Editing a nanobody against small ubiquitin-related modifier

The target is small ubiquitin-related modifier from Brassicaceae: MVSSSTTISVSCAPKKSRSRTPQKKITVKVKTQQGGEEDVYKIGYGTHMSRLMEAYCNNRNLEEGTVRFIFGKKQLKPRSTPAQLRMEEGDVIDIVTDQDGA

The starting binder is a nanobody, numbered sequentially along its chain: QLQLQESGPGLVKPSETLSLTCTVSGGSVSDKYTIWGWIRQPPGKGLEWIGHINSGDIITYNPSLENRVTISVDTSKNQFSLKLSSVTAADTAVYYCARGAAKGGEFDHRGQGTLVTVSS

Structure prediction before any mutation:
Amino acid sequence: MVSSSTTISVSCAPKKSRSRTPQKKITVKVKTQQGGEEDVYKIGYGTHMSRLMEAYCNNRNLEEGTVRFIFGKKQLKPRSTPAQLRMEEGDVIDIVTDQDGA
Amino acid sequence: QLQLQESGPGLVKPSETLSLTCTVSGGSVSDKYTIWGWIRQPPGKGLEWIGHINSGDIITYNPSLENRVTISVDTSKNQFSLKLSSVTAADTAVYYCARGAAKGGEFDHRGQGTLVTVSS
């Protein structure tokens, strides 16, 4: 009865050999428009940009609502990913801070 | 209570990858309010920030290291690691693992340090 139990060690192979690629990471630079300081991040291609935004604000002791992130002339959306934005290694995100009275 | 212990080879050949592990006790490497990272001190020089990990999967690193830095976390062992690729003699230093608050991005604790020498 249980003697027919087979120790098959094969279940880790996918039946369809597609889209099981591990998430790649890319380098993204974040800099202010004054052209001074830049921060460098590694982020996964499938990671939401909100994770980068949160990390930047935490690292710089800023409130998230006071900072806008610009890529390719557009404000980044929190749920966007580097894959959806077609970002490449070394791409730059520009920072625009909210200014009182601006 | 919080203790950080560096471990890894003390000698690395040029062009290879420097690999260090930090074992954490008295805290959790998965704490979202904490950054975990690495600093180093080359002989006769000041402390140099290498990088840290935010939120478990976002790495912030020193641009002067030219994207050679990988920091990763192993939550099952409560450890985090540094890999520094393509090392040269300039990477010889005392390496420290460190912890800090995520808000503000400054380290407030570090280990005793371990010397890594890059030499053929």

All structures here, and every verdict on whether an edit strengthens, weakens or maintains binding, are computed rather than measured.

Step 1. Does S55E send predicted binding up or down from the starting design, or leave it flat? Up, and this variant becomes the working design. In the binder's CDR2, S55 makes a backbone hydrogen bond to target R51, whereas E55 only grazes that arginine in a shifted pose. A negative charge near R51 may be favorable, but the direct contacts do not explain the gain.

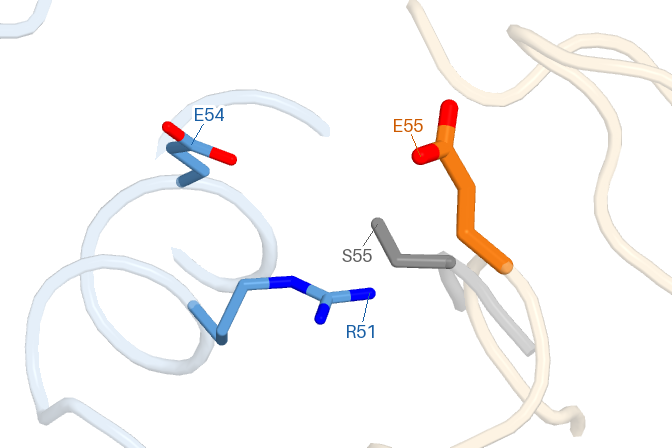
S55E beside target R51 and E54, with the old side chain in gray, the new one in orange and target residues in blue. Dashes in these pictures mark polar contacts in a single prediction; the description keeps to bonds found in a majority of the models.

Step 2. How does I58V+I59Y compare with the working design in predicted affinity? It outperforms it, and both CDR2 edits are carried forward. The smaller V58 still rests against target Y41, I43, R51 and A55 but no longer reaches L52. Binder Y59 keeps the backbone-to-backbone hydrogen bond with target K42 while giving up the isoleucine's packing there. These losses offer no clear reason for the improvement, and neither edit can be credited alone.

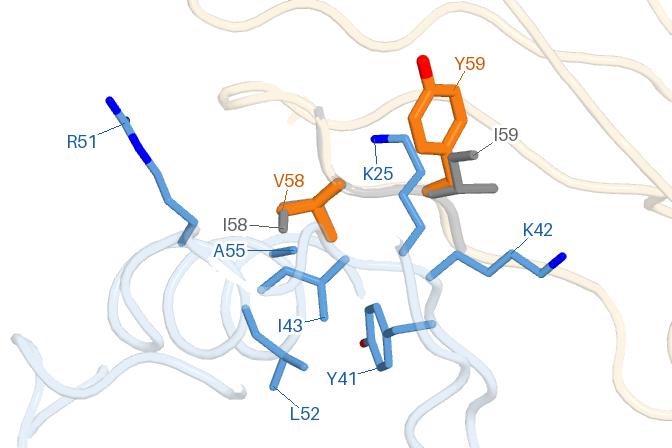
I58V+I59Y among target Y41, K42, I43, R51, L52 and A55.

Step 3. Does T60Q compromise binding relative to the working design? Yes, predicted binding falls sharply. In CDR2, T60 lies against target Y41 and hydrogen-bonds to target N59; glutamine keeps only the Y41 contact. The pose shifts, and although new contacts form elsewhere, binder K103 loses its hydrogen bond to the backbone of target L62. The longer side chain may fit poorly where a short hydroxyl-bearing one fits well.

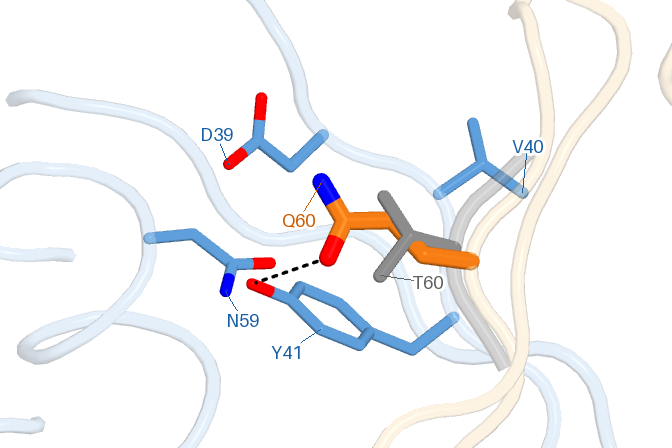
T60Q near target V40, Y41 and N59, with the old binder laid onto the new pose.

Step 4. Is N54S expected to bind better or worse than the working design? Much worse. The CDR2 asparagine touches target A55 and hydrogen-bonds to target N59, both in a helix, while serine hardly reaches either. Serine is also polar, so the likely problem is that its hydroxyl cannot span the distance the amide does.

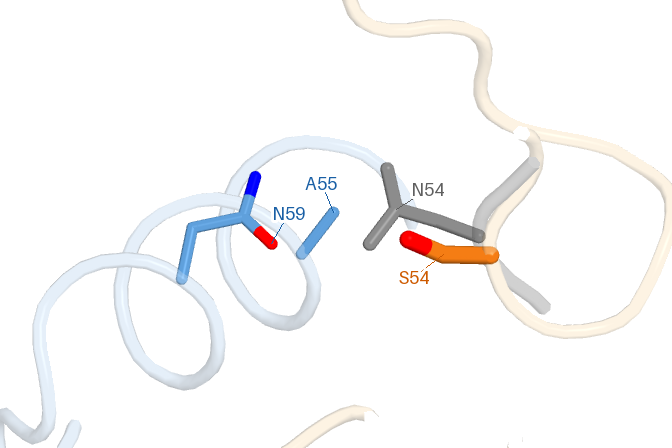
N54S beside target A55 and N59.

Step 5. Up, down or flat: what does K103Y do to predicted binding? Down. In CDR3, K103 lies along target N61 and hydrogen-bonds to the backbone of target L62. Tyrosine still contacts N61 but moves the hydrogen bond to that residue. A flexible lysine may suit this target loop better than a rigid ring does.

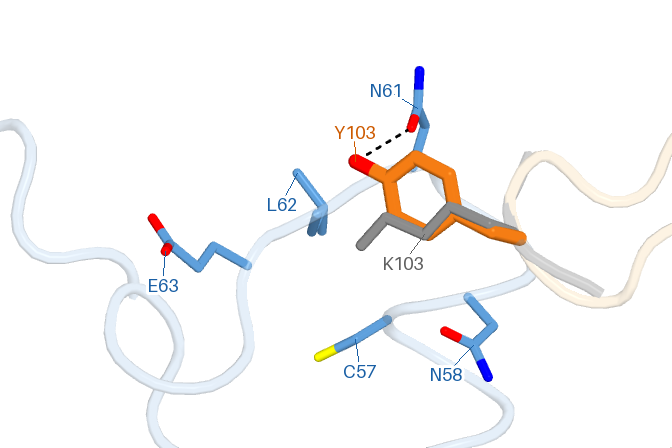
K103Y near target N58, N61 and L62.

Step 6. How does the modelled affinity of D57Q+K103Y measure up to the working design's? It falls far short. Neutral Q57 in CDR2 loses the aspartate's salt bridge to target K25. Binder Y103 now only brushes target N58, with the lysine's contacts to target N61 and L62 gone. Since K103Y alone costs less, removing the negative charge probably adds to the damage.

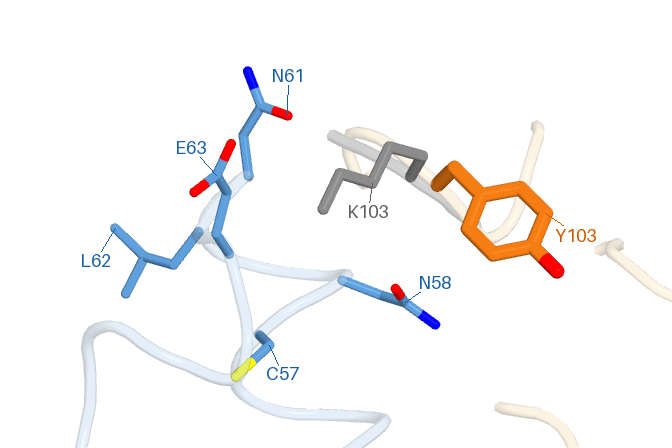
The K103Y edit of this pair, with target N58, N61 and L62.

Step 7. Does T60N+Y61D weaken predicted binding? Yes, severely. In the working design, T60 contacts target Y41 and N59, while its CDR2 neighbor Y61 pairs backbones with target V40 and leans on target K42. The variant cannot be placed reliably on the target, so its contacts are unknown and the blame cannot be divided between the edits.

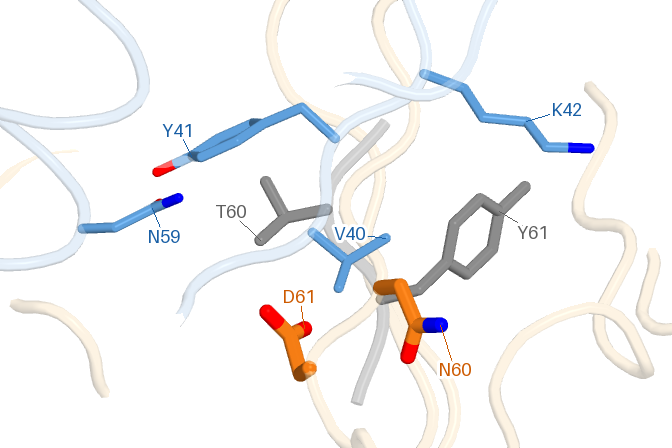
T60N+Y61D laid onto the earlier design's pose, beside target V40, Y41, K42 and N59.

Step 8. Would Y61V+G104A bind better or worse than the working design? Neither; it is predicted to be about the same, and the edits are not kept. Binder V61 retains the backbone bond to target V40 and packs against V40 instead of K42. In CDR3, A104 loses the glycine's backbone bond to target N58. The pose shifts and other contacts are traded, with binder T60 switching its hydrogen bond from target N59 to the V40 backbone. Gains and losses may cancel.

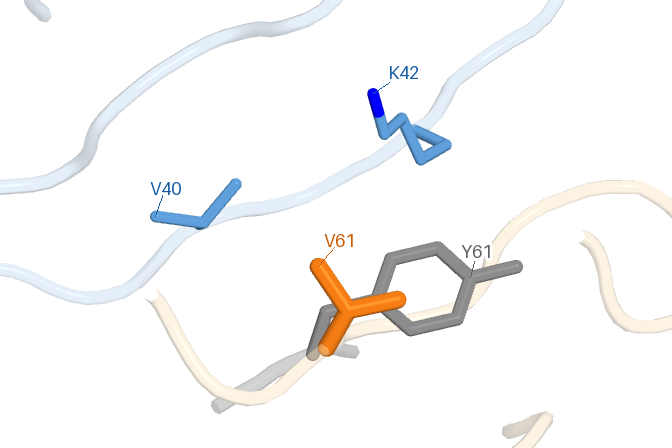
Y61V beside target V40 and K42.

Step 9. With N54V, is computed binding up, down or flat? Far down. Valine preserves the contact with target A55 but has no polar group to bond with target N59. As the pose shifts, binder H52 and T60 lose their hydrogen bonds to N59 as well, though some contacts form along the target's strands. Nonpolar packing apparently cannot replace the amide.

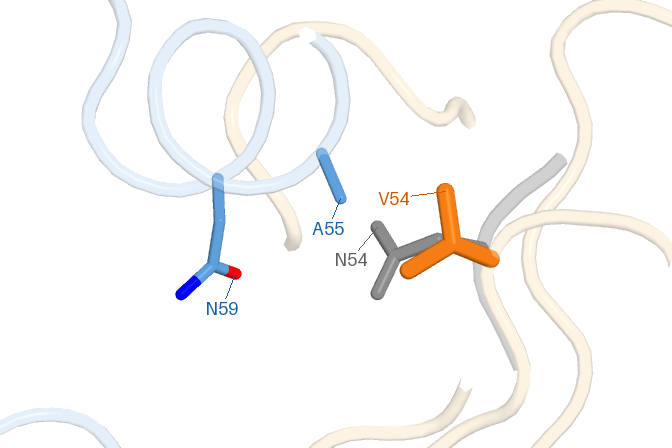
N54V beside target A55 and N59.

Step 10. Where does G104N stand against the working design in predicted affinity? It falls short. Asparagine retains the glycine's backbone bond to target N58 and adds both packing and a hydrogen bond with target N61. The contacts therefore do not explain the drop; perhaps CDR3 benefits from glycine's backbone freedom.

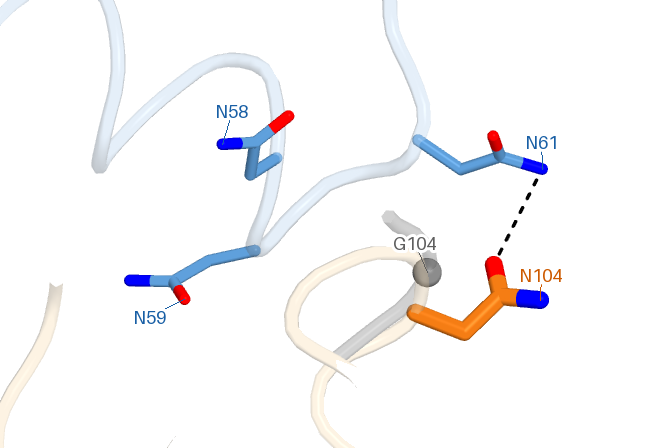
G104N near target N58, N59 and N61.

Step 11. Does Y61P compromise modelled binding? Yes, it does. Proline touches target V40 and K42, but it has no backbone NH, and the tyrosine's backbone bond to V40 disappears. Its small ring may offer too little packing to make up for that. Elsewhere, binder D57 and Y59 gain contacts while V58 leaves target A55.

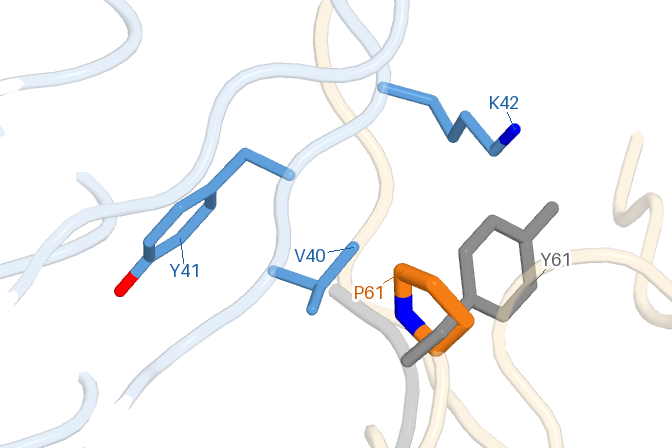
Y61P beside target V40, Y41 and K42.

Step 12. For someone choosing a variant to order, is Y59I+A102T predicted to bind better or worse than the working design? Far worse. Binder I59 keeps the backbone bond to target K42 and adds packing there, while T102 in CDR3 touches target N58 as alanine does. Binder E55 and D57 gain salt bridges to target R51, but binder K103 stops packing against target N61. These contacts do not account for so large a drop, and neither edit is tested alone.

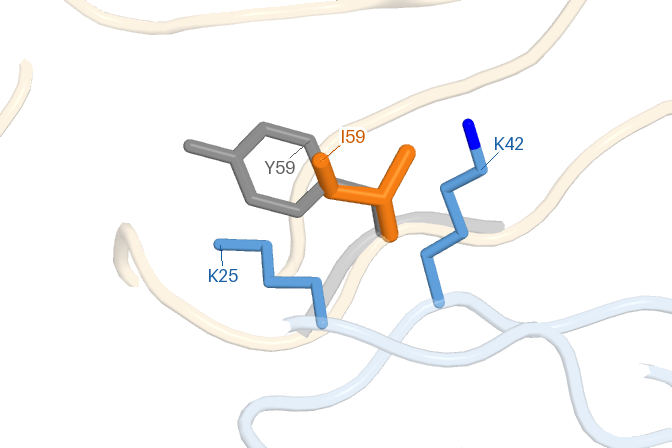
Y59I near target K25 and K42.

Step 13. Does G105E move predicted binding up, down or not at all? Down. This CDR3 position is at the fringe of the interface: glycine only skims target N58 and N59, and glutamate only skims target N59 and R60. The pose shifts, so the added bulk or charge may disturb the loop without supplying a useful contact.

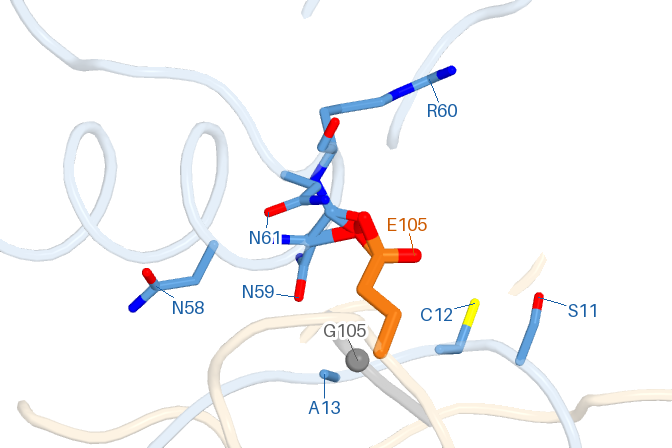
G105E near target N58, N59, R60 and N61, with the old binder laid onto the new pose.

Step 14. How does N54T compare with the working design in expected affinity? It lags far behind. Threonine loses the hydrogen bond to target N59 and scarcely meets target A55. Binder K103 also lets go of target N61 and L62, and new salt bridges to target R51 do not rescue the variant. With serine and valine also faring badly, the asparagine's reach and amide group seem to matter.

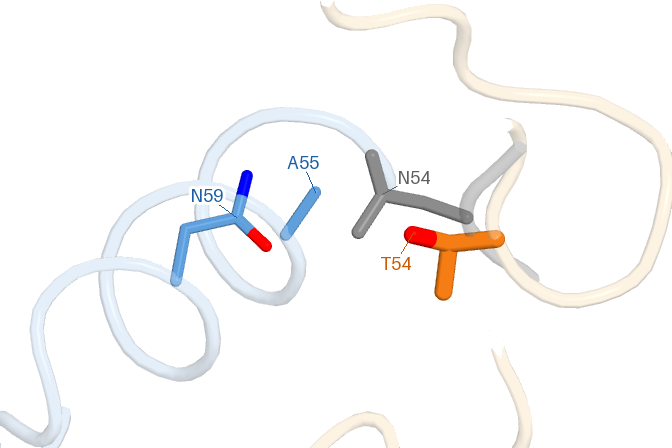
N54T beside target A55 and N59.

Step 15. Is predicted binding harmed by H52L+G104S? Yes, greatly. The working design's H52, in CDR2, hydrogen-bonds to target N59, and its G104 bonds to the backbone of target N58. Leucine cannot form the histidine's side-chain bond, and serine is less flexible than glycine. Either could matter, but modelling yields no trustworthy arrangement of this complex to inspect.

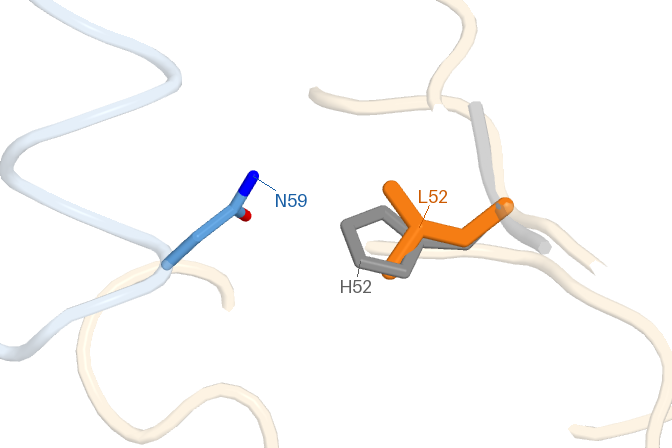
H52L beside target N59, with the variant laid onto the earlier design's pose.

Step 16. Should Y61W bind better or worse than the working design? Better; predicted binding improves, and the edit is kept. Tyrosine offers a backbone bond to target V40 and packing against K42, whereas tryptophan drops that bond and spreads over target T27, V40, Y41 and K42. Its broader ring plausibly covers these strands better. Binder E55 also gains a salt bridge to target R51, and binder T60 moves its hydrogen bond from target N59 to the V40 backbone. Binder Y59 gains packing, while V58 and P63 lose some.

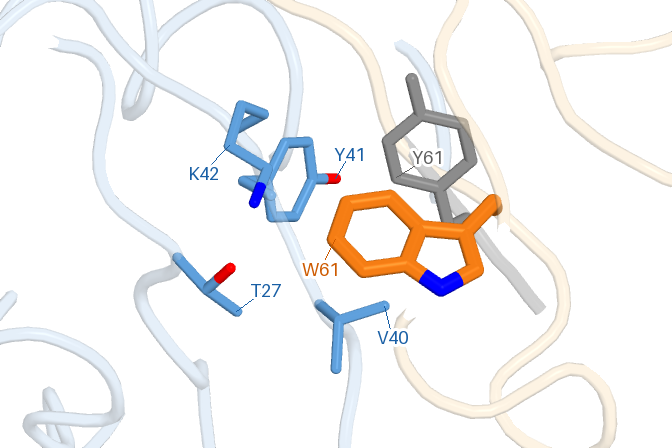
Y61W against target T27, V40, Y41 and K42.

Step 17. Up, down or flat: how does T60Q affect predicted binding with W61 in place? Sharply down, so threonine stays. Glutamine still touches target Y41 but loses the threonine's hydrogen bond to the target V40 backbone, and binder K103 loses its hold on target N61 and L62. As in step 3, the longer side chain seems unable to take over the hydroxyl's role.

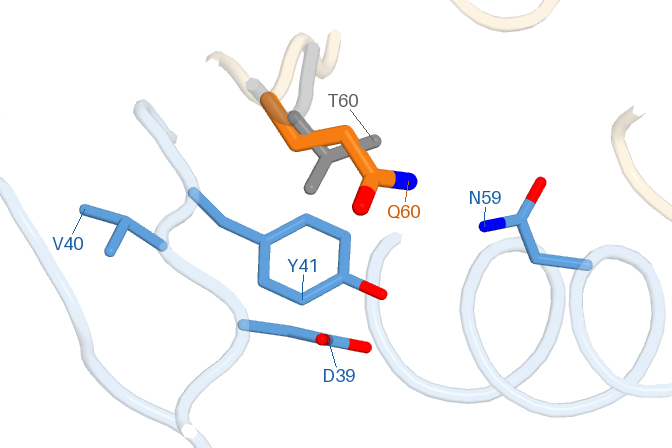
T60Q near target D39, V40, Y41 and N59.

The best design overall carries S55E+I58V+I59Y+Y61W and is predicted to bind far better than the start: QLQLQESGPGLVKPSETLSLTCTVSGGSVSDKYTIWGWIRQPPGKGLEWIGHINEGDVYTWNPSLENRVTISVDTSKNQFSLKLSSVTAADTAVYYCARGAAKGGEFDHRGQGTLVTVSS

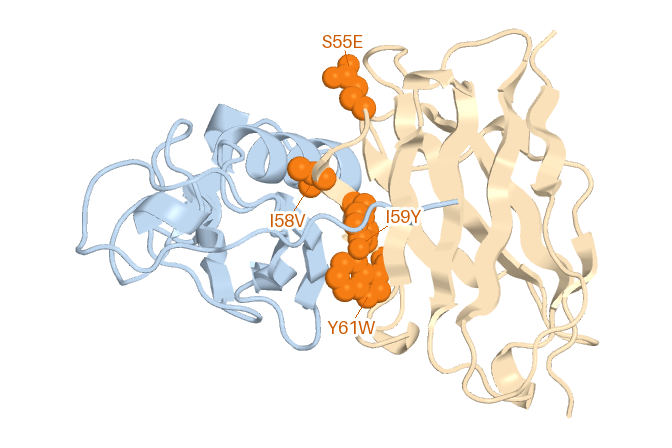
The whole final complex, with the target in pale blue, the binder in pale orange and the side chains that differ from the start as orange spheres.

What does this target want from a binder? The predictions favor an interface carried mainly by CDR2. Along the target's strands, they favor a broad aromatic side chain at binder position 61, threonine at 60, and the pair V58 and Y59, with Y59 bonded to the backbone of target K42. Acidic side chains suit binder positions 55 and 57, both of which form salt bridges to target R51 in the final model. Binder H52 supplies a hydrogen bond to target N59. Asparagine is strongly preferred at binder position 54, although it is not among the final model's main contacts.

In CDR3, the predictions favor keeping A102 against target N58, lysine at 103 to reach target N61 and L62, and glycines at 104 and 105. They disfavor serine, threonine or valine at binder position 54, glutamine at 60, proline at 61, tyrosine at 103, asparagine at 104 and glutamate at 105. Several of these add contacts yet lower predicted binding, so a new contact alone is weak grounds for keeping an edit.